The target is the S1 motif domain of the ATP-dependent RNA helicase dhx8 from Dictyostelium discoideum.

Target sequence: YKIYDGKVSSINDYGCFVTLEGIAGRRDGLVHISQILSGRTKLNHPSDVVKRNQQVKVKILSVASSKISLSMK

Starting nanobody (VHH), numbered sequentially along the chain: QVQLVETGGGLVQAGGSLRLSCAASGSTSRLFLTGWFRQAPGKEREFVATIMAINGIIYYADSVKGRFTISRDNGKNMVYLQMHSLKPEDTAIYYCAALELLGDDVTDSEQYWGQGTQVTVSS

Here is the predicted structure of the unmutated complex.
């Protein structure tokens, strides 16, 4: 898996959206809450670990109909 | 606008099974994902299971893997949570929740919640 740099653009109960950097065109994807790396064994909300505009590293899990699924793990 | 209605909650003995249903109505064409959260008394709400609308990717919380199965019926706008091997620790209000994308920008989204359905697992 290639690791991409990205920036957290928004946060919701299901996870966070991340804008990928260093690629052609704007590409956004969802990091599902189960894919957020944490020092805790259990997250209650993604905002416990990430915040808007935070720089993160992500892997691409899948791409479908211009929808991107990402992971921080 | 999306409305979510849960059904199928109830009282069941430990080791038993229960199937929850979530009916979605209204403007459902932009739903990105649907799934289940739960909240036990005195605890924070926690993620249970998610199914993605477009690609069908499924996520489970570690505590329910191998025991719960999420599925959907696109023709009926239904999402199901089949629960097996239920434990007293699974006792909670279960909420159906959906995420809708608002327009072309995937960062513009809206969350919808059902009213919840009680699941009680007796020892």
């Amino acid at each position: 898996y290639k690791i991409y740099d990205g920036k957290v653009s928004s946060i919701n109960d299901y996870g966070c959206f991340v804008t990928l950097e260093g690629i052609a065109g704007r590409r956004d994807g969802l990091v599902h809450i189960s894919q957020i790396l944490s020092g805790r064994t259990k997250l209650n909300h993604p905002s416990d670990v990430v915040k808007r505009n935070q720089q993160v590293k992500v892997k691409i899990l899948s791409v479908a109909s211009s929808k991107i699924s990402l992971s921080m793990k | 606008q999306v409305q979510l209605v849960e059904t199928g909650g109830g009282l069941v003995q430990a080791g038993g099974s229960l199937r929850l249903s979530c009916a979605a109505s209204g403007s459902t064409s932009r739903l990105f994902l649907t799934g289940w959260f739960r909240q036990a008394p005195g605890k924070e709400r926690e993620f249970v299971a998610t199914i993605m609308a477009i690609n069908g990717i499924i996520y489970y919380a570690d505590s329910v893997k191998g025991r719960f199965t999420i599925s959907r019926d696109n023709g009926k706008n239904m999402v199901y949570l089949q629960m097996h091997s239920l434990k007293p620790e699974d006792t909670a209000i279960y909420y159906c929740a959906a995420l809708e994308l608002l327009g072309d920008d995937v960062t513009d989204s809206e969350q919808y919640w059902g009213q919840g359905t009680q699941v009680t697992v007796s020892s």

All structures and binding effects here come from computation, not measurement.

## Candidate 1

Y59L+T107R reduces predicted binding relative to the starting design, which remains the template. Binder Y59, in CDR2, rests against target H32 and Q35, whereas leucine reaches only H32. In CDR3, R107 gains a salt bridge to target D28 but sits near the like charge of target R26. Binder F32 and L99 also lose contact with target F17 and N12, respectively. Either change could be responsible.

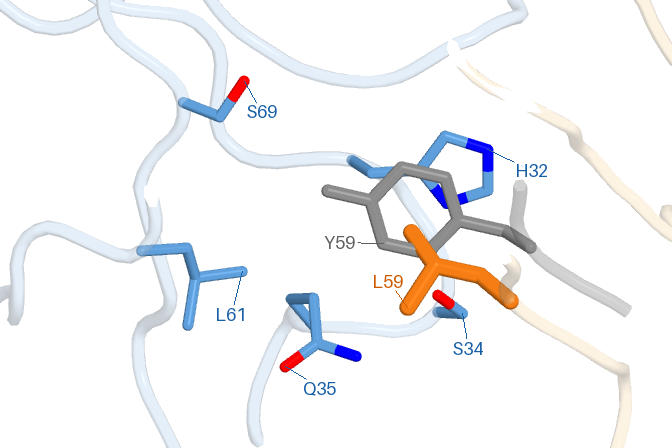
Y59L near target H32 and Q35, with the old side chain gray, the new one orange and target residues blue. Throughout, dashed lines are the polar contacts of just the one model drawn; the description keeps to bonds found in a majority of the models.

## Candidate 2

With T34K+G35H+A98L+V106T, predicted binding is greatly reduced, and no reliable complex emerges. In the template, the backbone of CDR1 G35 hydrogen-bonds to target Y14, which binder T34 and A98 only graze, while CDR3 V106 lies against target F17 and D28. Larger side chains may crowd Y14, but the changes cannot be separated.

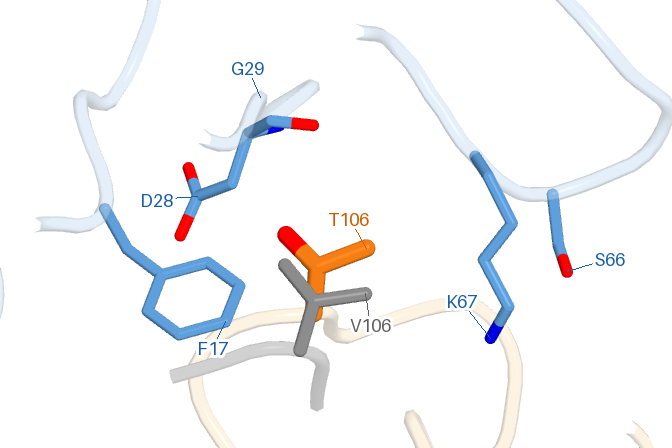
V106T beside target F17 and D28.

## Candidate 3

L33S alone sharply reduces predicted binding. Binder L33, in CDR1, leans on target Y14, and with serine there the nanobody has no dependable placement. A small polar group is probably a poor partner for that aromatic ring.

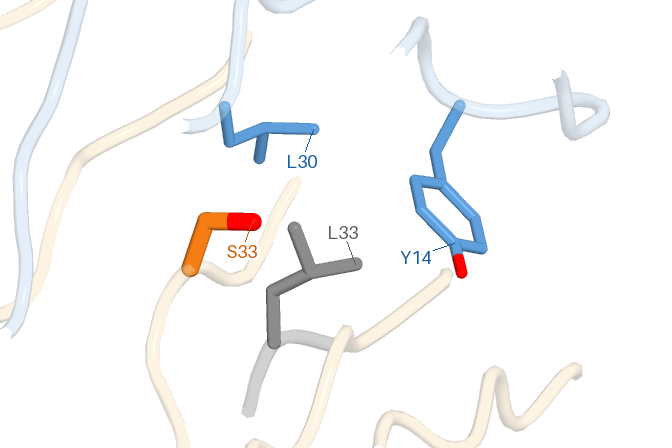
L33S with target Y14 and L30.

## Candidate 4

T107S+Q111T improves predicted binding and becomes the template. In CDR3, Q111 contacts target N12 and hydrogen-bonds to both the side chain and backbone of target D13; the shorter T111 keeps just the side-chain bond. Binder S107 still brushes target S9 and S10, but no longer R26 or D28. Elsewhere, binder M52 gains contact with target L30, and binder L101 leaves target K67. These contacts do not clearly explain the gain.

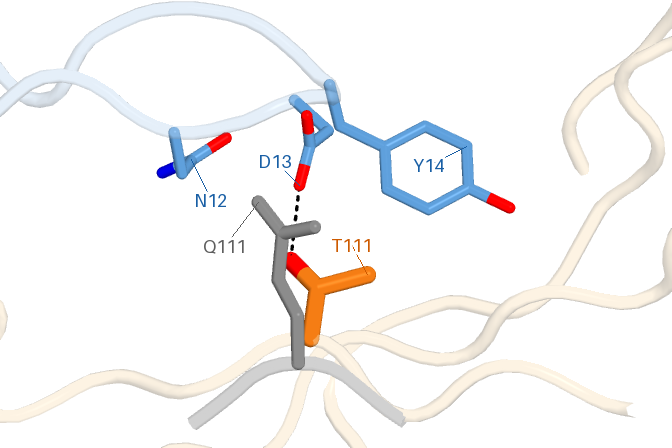
Q111T beside target N12, D13 and Y14.

## Candidate 5

F32I+L33N leaves predicted binding greatly reduced, without a trustworthy bound structure. The template's F32 lies against target F17, L30 and K67, and its L33 against target Y14. Removing an aromatic ring and adding a polar amide plausibly undermines this hydrophobic stretch of CDR1.

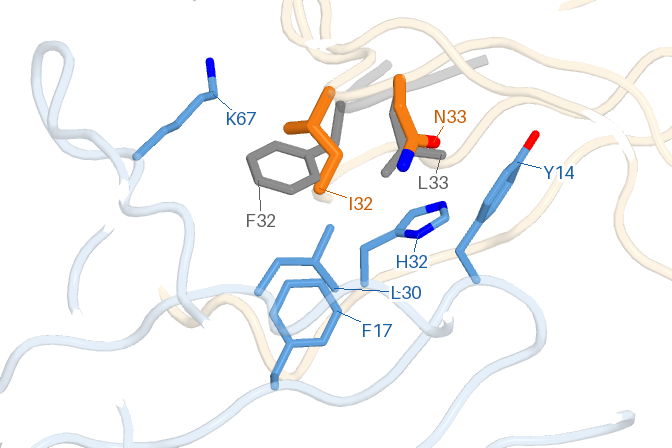
F32I+L33N among target Y14, F17, L30 and K67.

## Candidate 6

For F32I+T34P+I57N+Y59R, predicted binding is strongly reduced, and the binder's position is uncertain. It gives up the rings that meet target F17 and H32, while proline may distort the CDR1 backbone. Binder I57 only skims target S62 and S69, so it has less contact to lose, but no single cause is isolated.

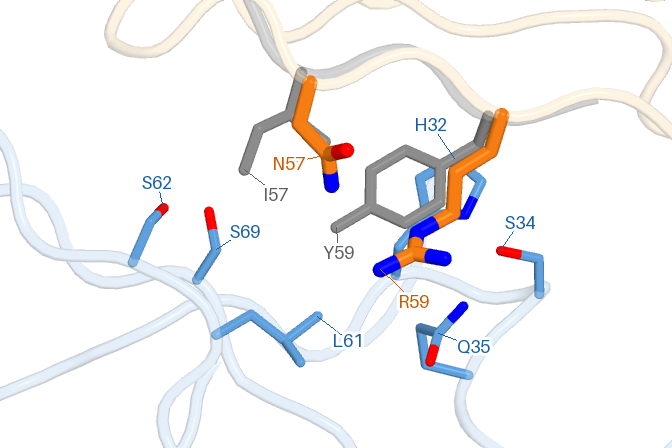
Y59R+I57N, laid onto the template's pose, near target H32, Q35, S62 and S69.

## Candidate 7

F32E+A98M reduces predicted binding. Binder E32 forms a salt bridge with target K67 but loses the ring's contacts with target F17 and L30. In CDR3, M98 hardly reaches target Y14, like the alanine before it. Although binder L33 now meets target L30 and binder L99 meets target Y14, the charge pair seems an inadequate substitute for hydrophobic cover.

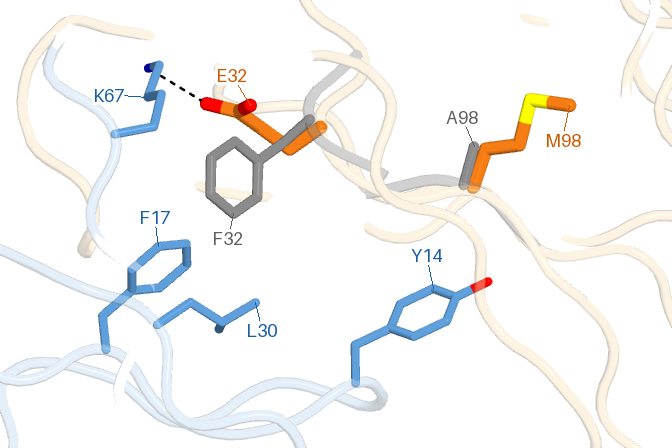
F32E+A98M with target Y14, F17, L30 and K67.

## Candidate 8

After F32T+L99Y, predicted binding is greatly reduced, and no convincing complex forms. The template's L99, in CDR3, sits against target N12 and F17, so both changes affect residues touching F17. Threonine may cover too little of it, and tyrosine may be too bulky for the leucine's space.

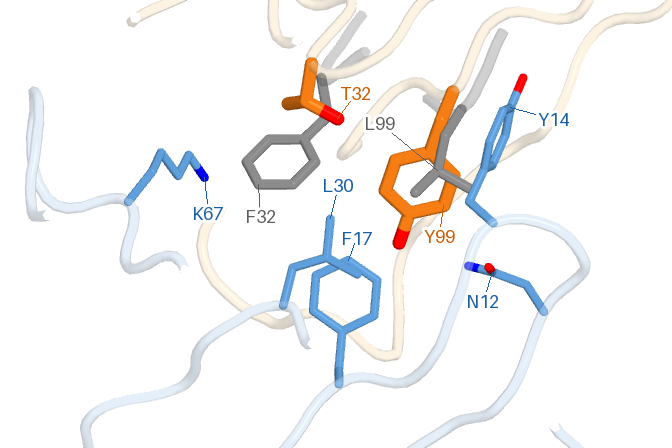
F32T+L99Y around target N12, F17 and L30.

## Candidate 9

I57H+L99R sharply reduces predicted binding, leaving the bound arrangement unresolved. Binder I57 is peripheral, whereas arginine at binder position 99 would bring a charge to where leucine meets target F17. That makes L99R the likelier cause, though it is not tested alone.

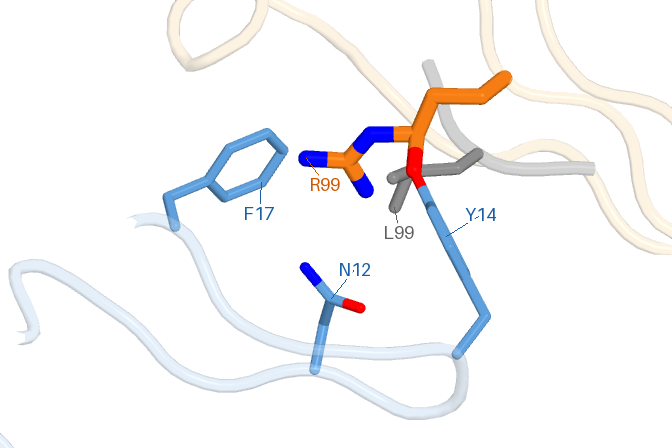
L99R near target N12, Y14 and F17.

## Candidate 10

With Y59W+A98F, predicted binding is reduced. Binder W59 keeps target H32 but loses Q35, as leucine does, suggesting that an aromatic ring alone is not enough. Binder F98 adds bulk without engaging target Y14 any further. Binder L33 and L99 gain some packing, but M52 leaves target L30 and T111 loses its hydrogen bond to target D13.

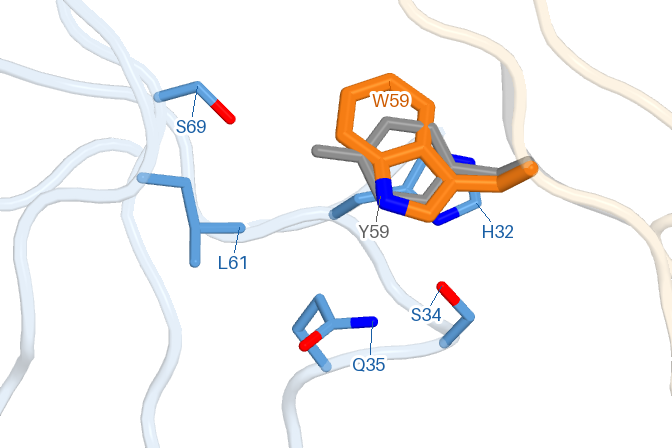
Y59W beside target H32 and Q35.

## Candidate 11

T34D+I54D+I57K+Y59D greatly reduces predicted binding and yields no reliable placement. Each change puts a charge into CDR1 or CDR2, and D59 replaces the ring lying against target H32 and Q35. Lost packing and the cost of burying charges are both plausible reasons.

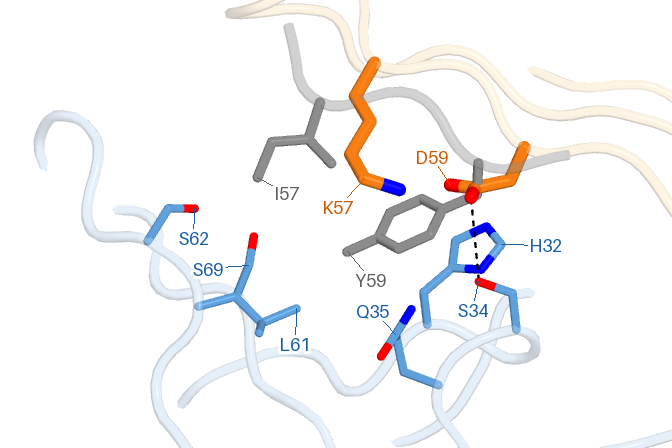
Y59D+I57K near target H32, Q35, S62 and S69.

## Candidate 12

For I54N+Y59T+D105Q+S109N, predicted binding is strongly reduced. Binder T59 makes no lasting target contact, Q105 gives up the salt bridge to target R26, and T111 loses its bond to target D13. Binder M52 also leaves target L30. These losses appear to outweigh the new contacts of binder N54 with target K67 and binder N109 with target S10 and F17.

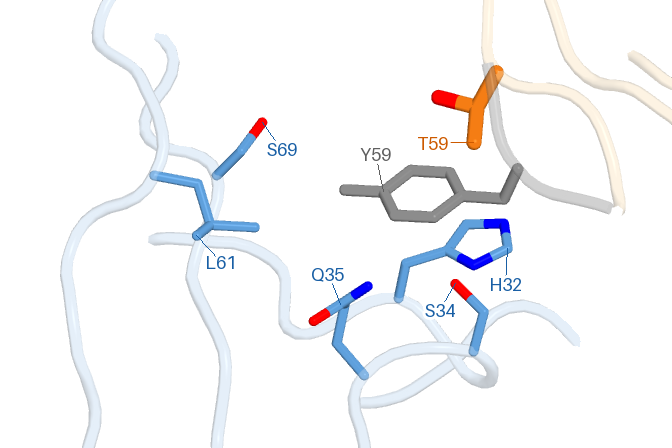
Y59T with target H32 and Q35.

## Candidate 13

S109N on its own improves predicted binding and joins the template. In CDR3, serine only grazes target N12 and F17; the longer asparagine hydrogen-bonds to target S10 and rests against F17, which probably explains the gain. The other changes in candidate 12 evidently mask a useful one.

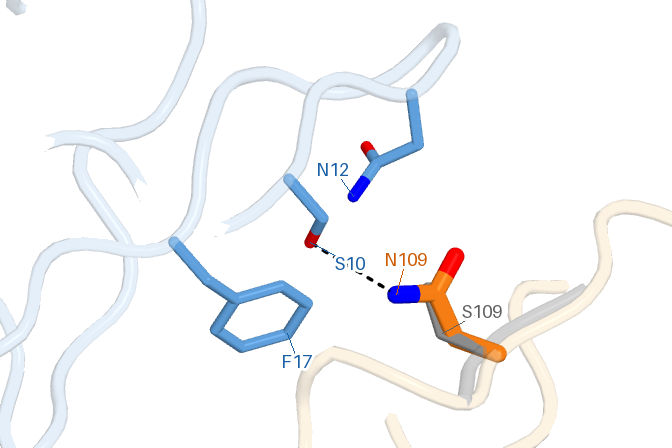
S109N beside target S10, N12 and F17.

## Candidate 14

V106P leaves predicted binding essentially unchanged, and the template keeps valine. Both residues at this CDR3 position contact target F17 and D28, so either compact nonpolar side chain seems to serve.

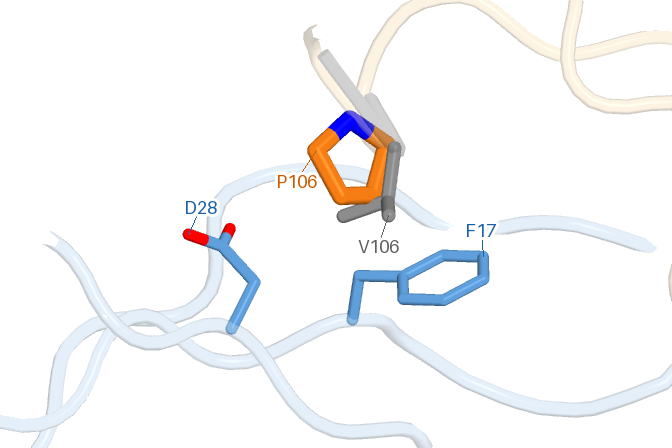
V106P next to target F17 and D28.

## Candidate 15

With L33M+T34M, predicted binding is greatly reduced. Binder M33 keeps target Y14 and extends to target H32, while binder T50 loses its packing against that histidine. Binder M34 stays marginal to the interface. M33 may compete with T50 for space, though these modest shifts do not fully explain so large a loss.

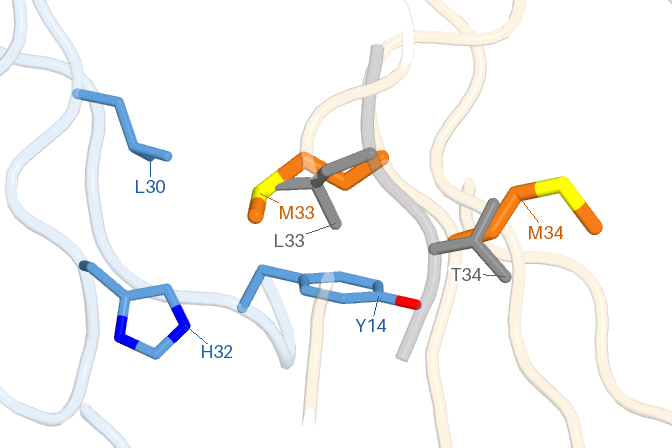
L33M+T34M near target Y14, L30 and H32.

## Candidate 16

F32W+L33A+I54S+E100A improves predicted binding and becomes the template. Binder W32 retains target F17, L30 and K67 and also reaches G29. Binder A33 still touches target Y14, hinting that serine's problem there is polarity more than size, although the larger W32 may compensate.

In CDR2, S54 replaces a loosely engaged isoleucine, contacting target K67 and hydrogen-bonding to target S69. Binder position 100 has no stable contact either way. Binder F47, L99 and T111 gain packing against target S34, L30 and D13, respectively, while binder N55 leaves target A64. The credit belongs to the combination.

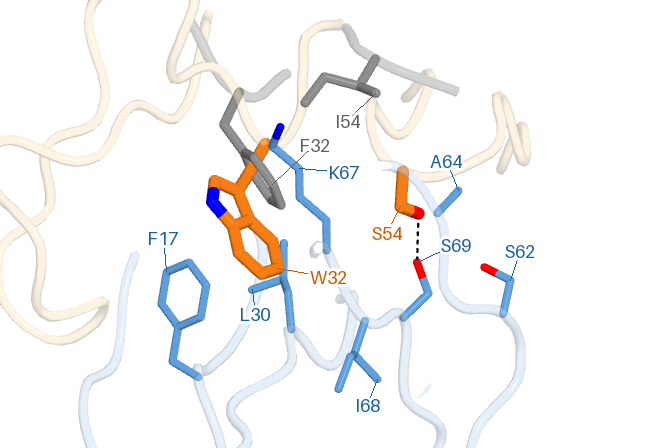
F32W+I54S among target F17, L30, K67 and S69.

## Candidate 17

After S29N+A53H, predicted binding is about unchanged, so the template stands. Binder S29 skims target K67 and binder A53 rests against it; neither replacement holds a target contact, and binder W32 loses target G29. A new hydrogen bond from the backbone of binder L31 to K67 may offset these losses.

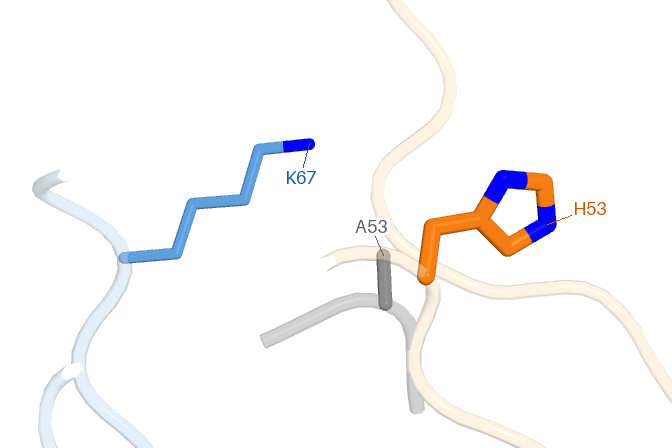
A53H near target K67.

## The final design

The best design is candidate 16, which carries F32W+L33A+I54S+E100A+T107S+S109N+Q111T. Its predicted binding is greatly improved over the start, and its interface is modelled with confidence.

Final sequence: QVQLVETGGGLVQAGGSLRLSCAASGSTSRLWATGWFRQAPGKEREFVATIMASNGIIYYADSVKGRFTISRDNGKNMVYLQMHSLKPEDTAIYYCAALALLGDDVSDNETYWGQGTQVTVSS

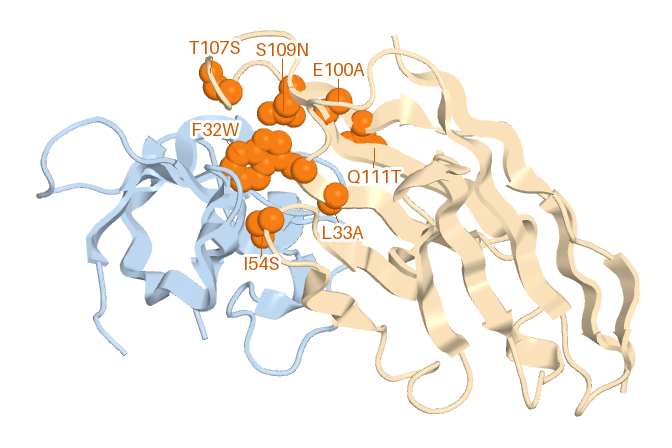
The whole final complex, with the target pale blue, the binder pale orange and side chains that differ from the start as orange spheres.

## What this target wants

The predictions favor hydrophobic cover for target Y14, F17 and L30. On the binder, that means a large aromatic at 32, alanine (alongside W32) or leucine at 33, leucine at 99, and valine or proline at 106. The backbones of binder G35 and A97 hydrogen-bond to Y14. Tyrosine is preferred at binder position 59, where it spans target H32 and Q35, with binder F47 and T50 also meeting H32.

Around this core, the predictions favor short polar binder side chains: N109 for target S10, T111 for target D13, S54 for target S69 and D105 for target R26. Only the benefit of N109 is shown in isolation. The binder's framework contributes too, through F37, E44, E46 and W113, though none is varied.

The predictions argue against polar residues at binder position 33, smaller or charged ones at 32, bulky or charged ones at 99, and replacing Y59. Every candidate that alters binder T34 or enlarges A98 also fares worse. Apart from L33S, these warnings rest on combined changes, so each individual cost remains an inference.